Student: The target is an SMI1/KNR4 family protein from Pseudomonadota: MDAFQFNKEVKPLLKGYSVEYSTFANGDFGELERIELEGFNKLATVEFWSEGWIGIDIYDYAGDEQVMNILLSPEEKDLVPKAFEKFLDTLNRNS

The starting binder is an antibody Fv: VH: QVQLVQSGAEVKKPGASVKVSCKASGYTFTAYYMHWVRQAPGQGLEWMGRINPKIDRTKYAPRLQDRVTMTRDTSTSTVYMELSSLRSEDTAVYYCAREEVPNSIAYWGQGTTVTVSS VL: DVVMTQSPLSLPVTLGQPASISCKSSQSLVNDYGTTFLHWFQQRPGQSPRRLIYKVSTRASGVPDRFSGSGSGTDFTLKISRVEAEDVGVYYCMQATHTPFTFGQGTRLEIK

The predicted pose of the binder on its target:
């Protein structure tokens, strides 16, 4: 999974969220592509580093808490599908 | 290059307040959390809290929650930490530090010495 | 608050020899999603702390490969395979799985 695949395969499954893309150079894990989604009292951040790291964070404004927080190394590729399954489940389970 | 430049040393009396500034440069200011960490003389490090400068959201260490306030000014790329009702045990070097990967601390300011004495 | 306990607190080492620092947490640092936010920092004499190891075992940019991190759950280790003079300083572990983030008390490494 990368930012291109996220935009193609994951983003269309999320409705009601505003989406912002950003790119930052020269990080500890290479170039960072960041995707921020906001809606339903949540701020979600998905981060793809060029060295293969993936970060996922979901903050819930209503509860003032971080409801998802994952950082996957390039060696943890087998965990990526489950991470995005949980991500979609969390953002689509509006209460 | 990332730079965090903090305000100068302060001497305060017990019961006063101090406000330390941290001016950021070399990156997109709103893109990263800013943490505050302090270090009492000869002691270890204590996390005080963090601010998301994009959305102006804070999380404070519970021990300090009633006395600490963190703010930012996006127009000057500056974060502030204010600690009120100062006590002698608040004597410390106060660091601002920028997050890089989630829940990390990567780039540290030079530190600001705050001395609380009567 | 999660208590982070480092041992030893003082670590004299002969140049070129290995060093090992233990960090233990009062509760598991693995969150509900399998991520362990355990980080290491180095503070050289008279300087601000600097990042060393992220997420148990990943060296930050510019950190020599003689530094390595390992561990899981509540027990973590920082190793230096061959200590150099520039390694003198205080080493801190930090957990960021639970709020508030908490540090160990530090391990002072000295050349004997």
């Amino acid at each position: 999974m990368d930012a291109f695949q996220f935009n193609k395969e994951v983003k269309p499954l999320l409705k009601g969220y505003s989406v912002e893309y950003s790119t930052f150079a020269n990080g500890d894990f290479g170039e960072l592509e960041r995707i921020e989604l906001e809606g339903f009292n949540k701020l979600a951040t998905v981060e793809f580093w060029s060295e293969g790291w993936i970060g996922i964070d979901i903050y819930d404004y209503a509860g003032d808490e971080q409801v998802m927080n994952i950082l996957l190394s390039p060696e943890e590729k087998d965990l990526v599908p489950k991470a995005f399954e949980k991500f979609l489940d969390t953002l689509n389970r509006n209460s | 290059q990332v730079q965090l430049v903090q305000s100068g040393a302060e001497v305060k009396k017990p019961g006063a307040s101090v406000k330390v500034s941290c001016k950021a440069s070399g990156y997109t200011f709103t893109a990263y959390y800013m943490h505050w960490v302090r270090q009492a003389p000869g002691q270890g490090l204590e996390w005080m809290g963090r601010i998301n400068p994009k959305i102006d959201r804070t999380k404070y260490a519970p021990r300090l929650q009633d006395r600490v306030t963190m703010t930012r000014d996006t127009s000057t790329s500056t974060v502030y930490m204010e600690l009120s009702s100062l006590r002698s045990e608040d004597t410390a070097v106060y660091y601002c530090a920028r997050e890089e990967v989630p829940n990390s601390i990567a780039y540290w300011g030079q530190g600001t010495t705050v001395t609380v004495s009567s | 608050d999660v208590v982070m306990t480092q041992s030893p607190l003082s670590l004299p080492v002969t140049l070129g020899q290995p060093a090992s620092i233990s960090c233990k947490s009062s509760q598991s640092l693995v969150n509900d999603y399998g991520t362990t936010f355990l980080h290491w920092f180095q503070q050289r004499p008279g300087q601000s702390p600097r990042r060393l190891i992220y997420k148990v075992s990943t060296r930050a940019s510019g950190v020599p490969d003689r530094f390595s991190g390992s561990g899981s759950g509540t027990d973590f280790t920082l190793k230096i395979s061959r200590v150099e003079a520039e390694d003198v300083g205080v080493y801190y572990c930090m957990q960021a799985t639970h709020t508030p983030f908490t540090f160990g008390q530090g391990t002072r490494l000295e050349i004997k």

Where do they meet?

Tutor: Mostly on the target's strands and nearby loops, where F24, F29, W49, Y61 and L71 lie among acidic residues such as E20, D28 and E36. Target residues have no prefix, while H: and L: mark the binder's heavy and light chains, each numbered sequentially. Every structure here is modelled, and every effect on binding is computed from those models rather than measured. Each step starts from the parent, the best design so far.

Student: The first step is H:K54I + L:K55Y. In CDR-H2, H:K54 forms salt bridges with E20 and E36. In CDR-L2, L:K55 rests against W53 and L71, hydrogen-bonds to the L71 backbone and pairs with E76. Do the swaps affect binding at all?

Tutor: Yes, they are predicted to weaken it greatly, so the parent stays. No reliable binding mode emerges. Lost charge pairing may contribute, but this step cannot tell us which swap matters.

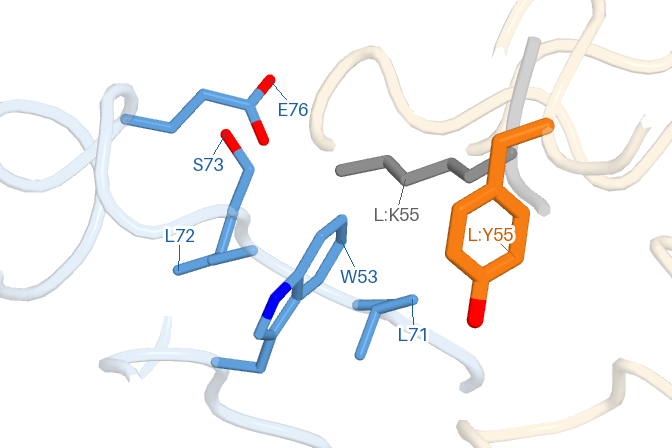
L:K55Y is shown with the old side chain gray, the new one orange, and target residues W53, L71 and E76 blue. Here and below, any dashes link polar atoms that lie close in one sampled model; the text follows the consensus of the predictions, so the two can differ.

Student: H:P102, in CDR-H3, sits against L71. How would you rate H:P102A?

Tutor: Very harmful, the prediction says, and the complex becomes uncertain. Alanine is smaller and less constrained than proline, so it may fill the space or support the loop less well.

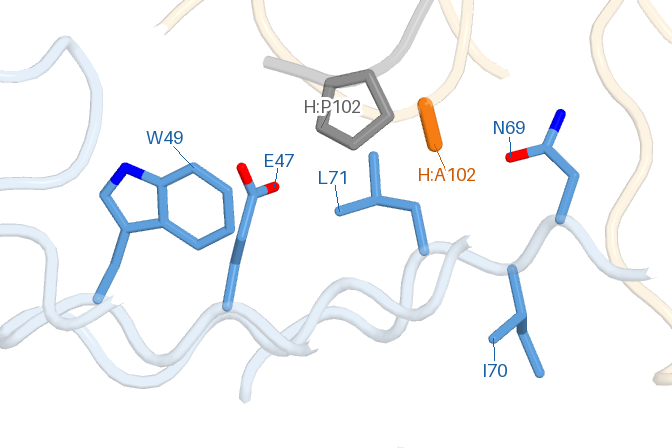
H:P102A is shown with target residues W49, N69 and L71.

Student: H:I55 in CDR-H2 contacts L43 and Y61, while H:N103 in CDR-H3 only grazes Q66 and N69. Does H:I55L + H:N103K make a better or worse binder?

Tutor: A far worse one, as modelled, with no dependable contacts to read. Leucine's shifted branch or lysine's length and charge could each be responsible.

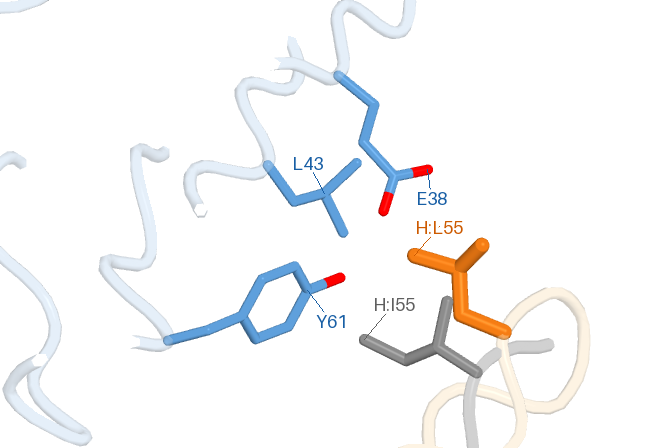
H:I55L is shown with target residues E38, L43 and Y61.

Student: Next is H:T28Y + L:Y33V. H:T28 in CDR-H1 brushes F24. L:Y33 in CDR-L1 hydrogen-bonds to the V67 backbone and lies against M68, I70 and K86. Does binding change?

Tutor: Yes, predicted binding falls sharply, and the binder cannot be placed with confidence. Valine lacks tyrosine's reach and hydroxyl, a plausible cost, though the added bulk at H:28 could also hurt.

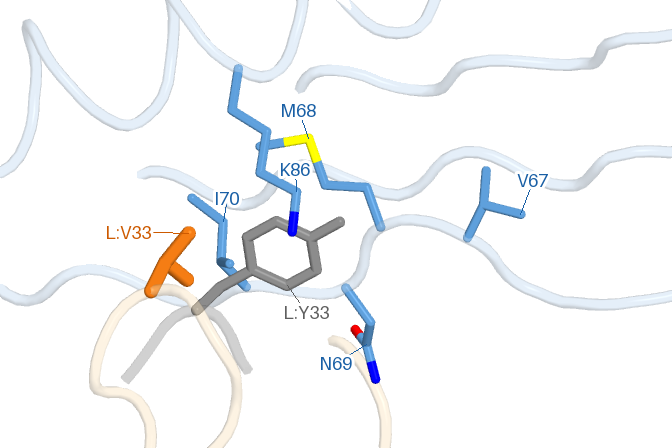
L:Y33V is shown with target residues V67, M68, I70 and K86.

Student: H:V101 in CDR-H3 nestles among F29, W49 and L71. How does H:V101I rate?

Tutor: Harmful, most likely, going by the model. Isoleucine keeps F29 and L71 but loses W49. H:K59 gains a hydrogen bond to the D64 backbone, while L:R51 and L:Y54 lose their packing against D28. Even one extra carbon may shift how the binder sits.

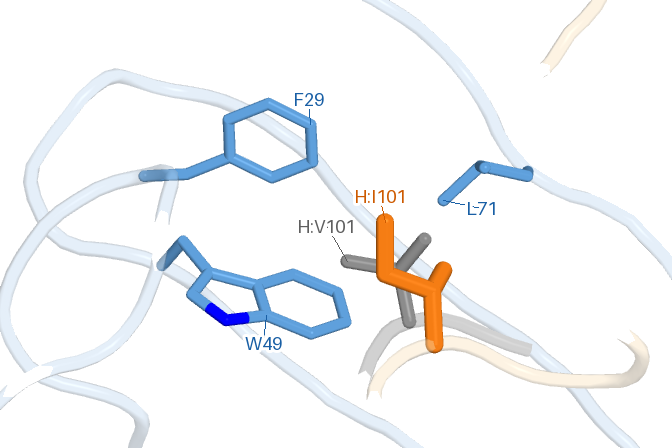
H:V101I is shown with target residues F29, W49 and L71.

Student: In CDR-L1, L:N31 hydrogen-bonds to the N69 backbone, and L:T35 touches L71 and bonds to its backbone. Is the binder better or worse with L:N31Q + L:T35Y?

Tutor: Much worse in the prediction, which yields no trustworthy arrangement. Bonds to a backbone need precise spacing, so longer side chains may overshoot, but neither swap is isolated.

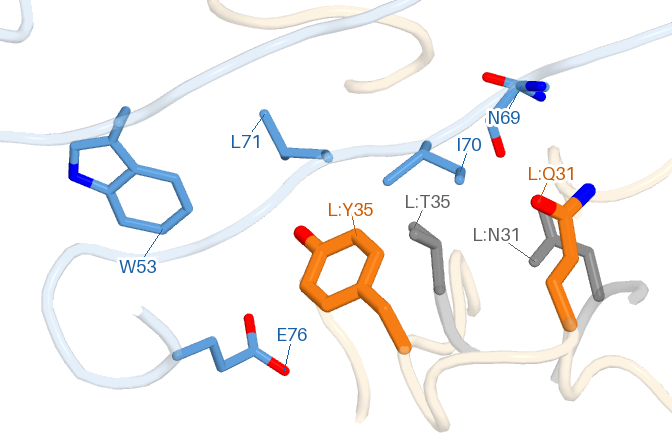
L:N31Q + L:T35Y is shown with target residues W53, N69 and L71.

Student: L:F101 in CDR-L3 has no consistent contact with the target. Does L:F101Y do anything at all?

Tutor: Yes, it strengthens predicted binding and becomes part of the parent. The tyrosine makes no steady contact either, so the contacts don't explain the gain.

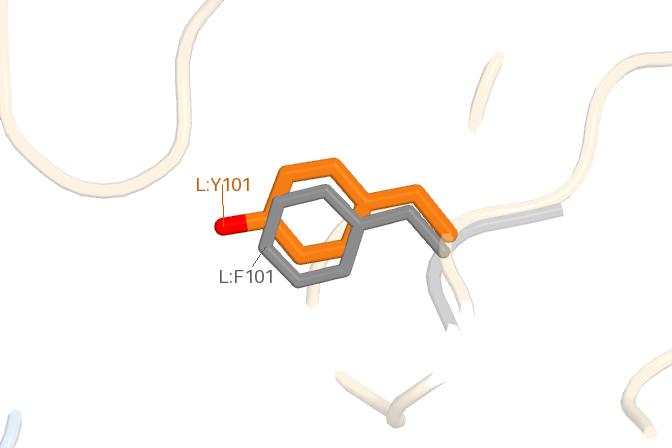
L:F101Y is shown with no target residue close enough to draw.

Student: H:A31 in CDR-H1 leans on F24, and its backbone hydrogen-bonds to R34. What is your rating of H:A31S?

Tutor: It is expected to be harmful, and it is not kept. Serine preserves both interactions, so the cause is unclear. Perhaps a hydroxyl is costly to bury beside the F24 ring.

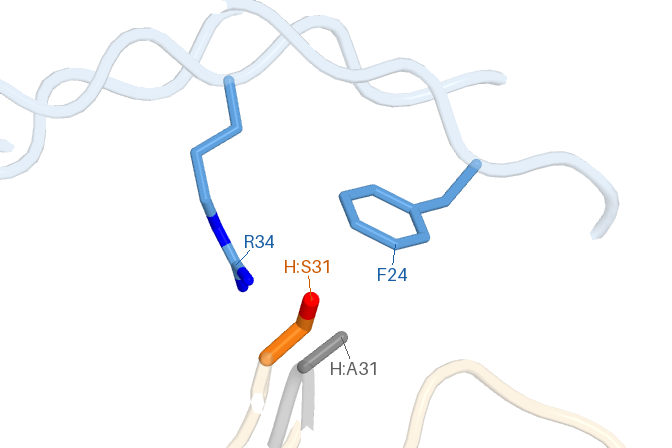
H:A31S is shown with target residues F24 and R34.

Student: L:N31T + L:Y33F changes the asparagine bonded to the N69 backbone and the tyrosine bonded to the V67 backbone. Better or worse?

Tutor: Far worse, as computed. Threonine hardly reaches N69. Phenylalanine keeps M68, I70 and K86 and adds K82 and A83, but has no hydroxyl for V67. Elsewhere, L:Y54 lets go of D28 and L:T58 of F29. Extra packing apparently cannot replace these hydrogen bonds, although each swap's share is unknown.

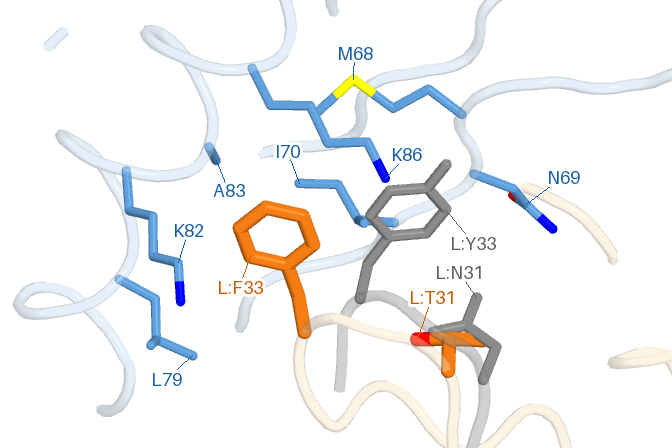
L:N31T + L:Y33F is shown with target residues M68, N69, I70, K82 and K86.

Student: H:A31N + L:Y33L replaces the alanine beside F24 and that same tyrosine along M68, I70 and K86. Is there any effect?

Tutor: Yes, a large predicted weakening, with no settled geometry. Leucine cannot bond to V67 as tyrosine does, and asparagine puts a polar group beside F24. Either could account for it.

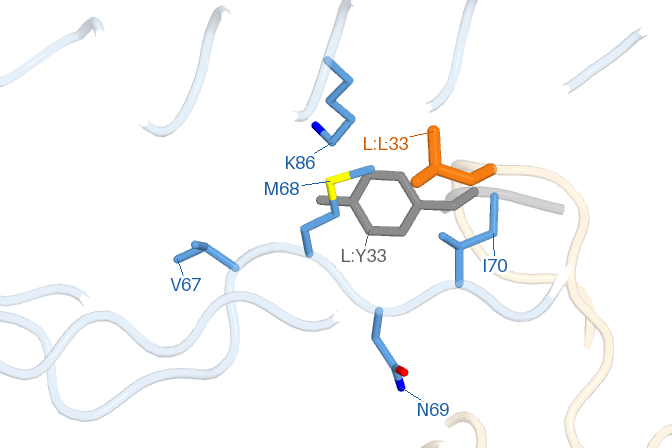
L:Y33L is shown with target residues V67, M68, I70 and K86.

Student: Now L:K55Y comes alone, replacing the lysine that meets W53, L71 and E76. How does it rate?

Tutor: Beneficial, according to the prediction, and it joins L:F101Y in the parent. Tyrosine gives up the salt bridge and backbone bond and lies against F29 and L71. H:V101 and L:F37 lose L71, and L:Y54 loses its bond to D28. Covering hydrophobic surface with a ring may outweigh those losses. This points to H:K54I as the trouble in the first step, though the parents differ.

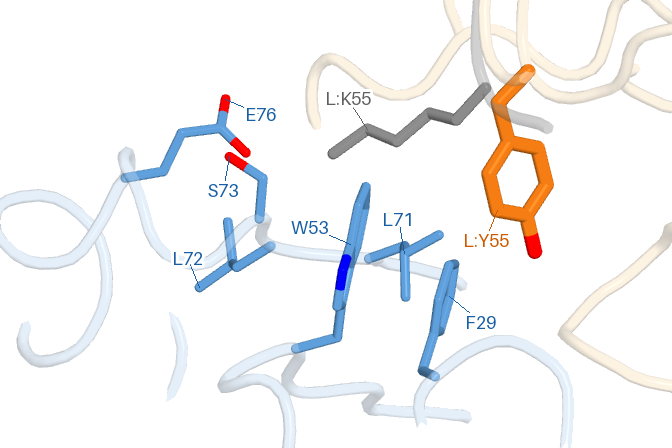
L:K55Y is shown with target residues F29, W53, L71 and E76.

Student: H:I55 contacts L43 and Y61, and in this parent H:P102 touches W49. Does H:I55W + H:P102Y leave the binder better or worse?

Tutor: Much worse, by prediction. Tryptophan bonds to E36 and touches E38 and L43, but leaves Y61. Tyrosine bonds to the T45 and G55 backbones and meets E47, G55, I56 and D57. New contacts need not mean a better fit: one or both rings may be too bulky.

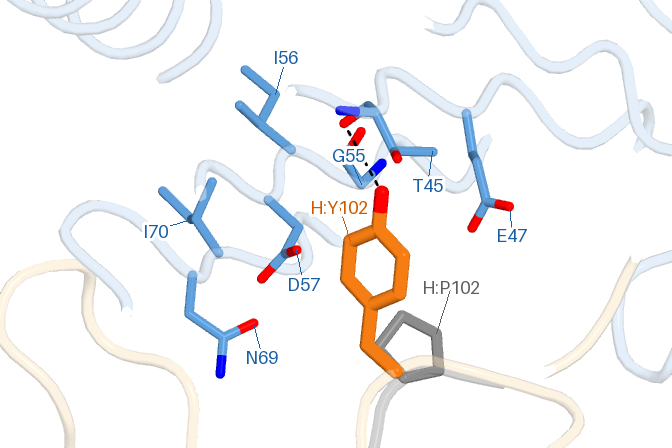
H:P102Y is shown with target residues T45, E47, G55, I56 and D57.

Student: H:V101 now touches D28, F29 and W49. Does H:V101L make any difference?

Tutor: Yes, it greatly weakens modelled binding. Leucine keeps F29 and W49 and trades D28 for L71. Hydrogen bonds appear elsewhere, but H:I55 loses Y61, H:K59 loses D64, and L:Y54 no longer rests on D28. As with isoleucine, the larger side chain seems to disturb distant contacts.

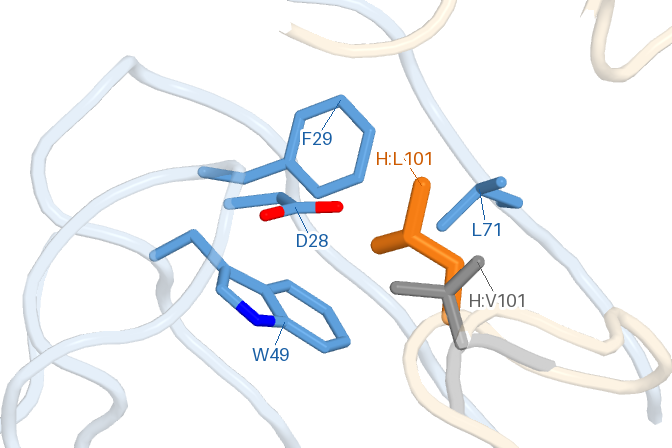
H:V101L is shown with target residues D28, F29, W49 and L71.

Student: H:Y32 in CDR-H1 skims F24 and R34, and H:T58 in CDR-H2 just reaches D64. How do you rate H:Y32W + H:T58S?

Tutor: Beneficial in the model, so both enter the parent. Tryptophan settles against F24 and L32, while serine remains marginal at D64. H:R57 gains hydrogen bonds to Y59 and the Y61 backbone. The broader ring plausibly covers the hydrophobic patch better, but serine might help its neighbour H:R57, so the credit can't be divided.

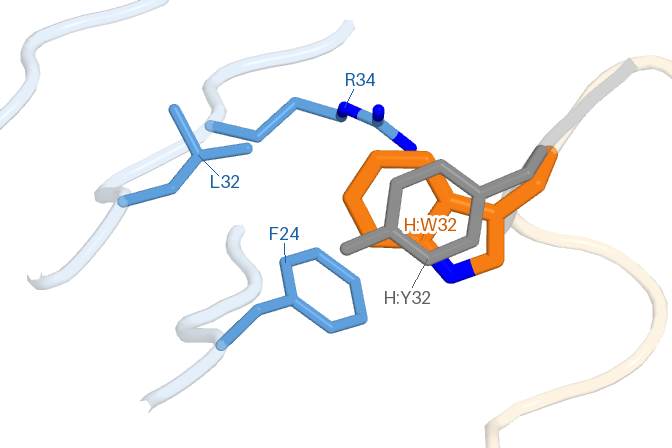
H:Y32W is shown with target residues F24, L32 and R34.

Student: H:V101L returns on this new parent, where valine still meets D28, F29 and W49. Better or worse here?

Tutor: Again predicted to be far worse. Leucine holds F29 and W49, but H:E100 loses its packing against G27 and D28, and H:P102 loses W49. The repeat suggests that leucine itself fits this space poorly.

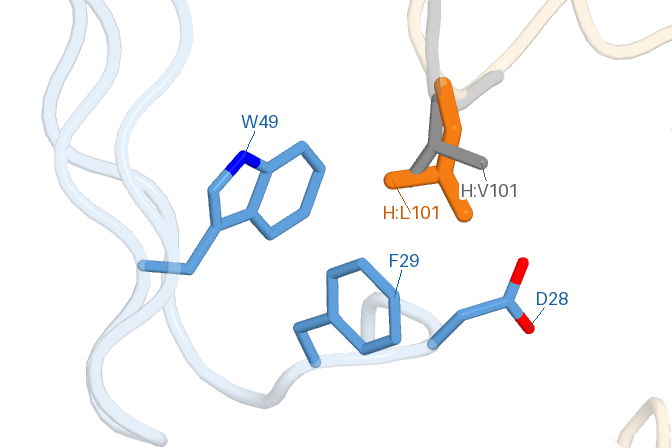
H:V101L is shown with target residues D28, F29 and W49.

Student: H:P102I + L:Y55K replaces the proline, now against W49 and L71, and restores lysine where tyrosine meets F29 and L71. Does that affect binding?

Tutor: Yes, predicted binding strengthens, and both swaps are kept. Isoleucine reaches G55 and I56, and lysine recovers W53, E76 and the L71 backbone bond. H:E100 gains W49, H:V101 trades D28 for L71, and H:N103 bonds to Q66. A medium-sized hydrophobic residue may suit H:102 better than alanine or tyrosine, though it is not tested alone. The best choice at L:55 may depend on CDR-H3.

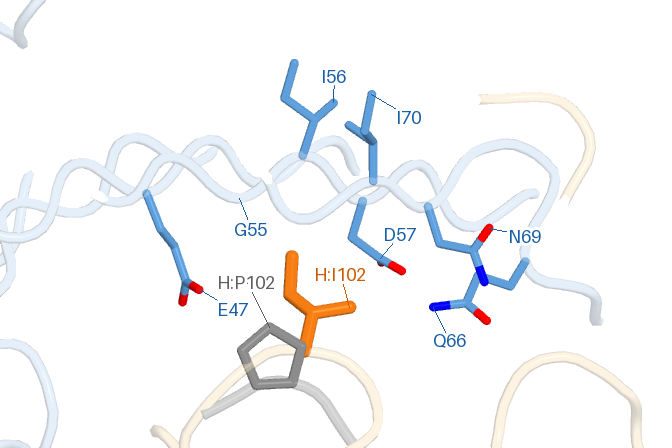
H:P102I is shown with target residues G55, I56 and Q66.

Student: Which design is best overall?

Tutor: The one from that step, predicted to bind far better than the start, with a confidently modelled interface. It carries H:Y32W + H:T58S + H:P102I + L:F101Y.

Its sequence is: VH: QVQLVQSGAEVKKPGASVKVSCKASGYTFTAWYMHWVRQAPGQGLEWMGRINPKIDRSKYAPRLQDRVTMTRDTSTSTVYMELSSLRSEDTAVYYCAREEVINSIAYWGQGTTVTVSS VL: DVVMTQSPLSLPVTLGQPASISCKSSQSLVNDYGTTFLHWFQQRPGQSPRRLIYKVSTRASGVPDRFSGSGSGTDFTLKISRVEAEDVGVYYCMQATHTPYTFGQGTRLEIK

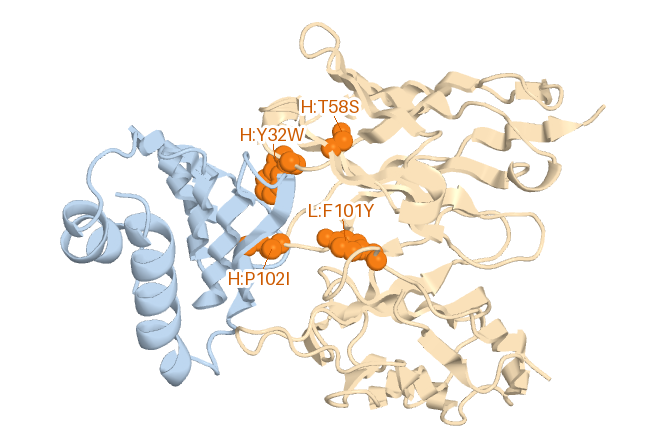
The final complex shows the target pale blue, the binder pale orange, and side chains that differ from the start as orange spheres.

Student: So what does this target want from a binder?

Tutor: The predictions favor closely sized hydrophobic side chains in CDR-H3: valine at H:101 against F29 and L71, and isoleucine at H:102 over G55 and I56. Around F24, they favor alanine at H:31 and a broad ring at H:32, which arrived together with serine at H:58. Tyrosine at L:101 helps for no visible reason.

Along the V67 to L71 strand, they favor keeping L:N31, L:Y33 and L:T35, which hydrogen-bond to its backbone. Acidic residues are met by positive partners: H:K54 for E20 and E36, L:R51 for D28, and L:K55 for E76, although tyrosine can also serve at L:55. H:I55 and H:R57 cover Y59 and Y61.

They disfavor enlarging H:101, shrinking H:102 to alanine and making H:31 polar. From paired swaps only, they also caution against removing the charge at H:54, putting large rings at H:55 and H:102, and disturbing the CDR-L1 hydrogen bonds.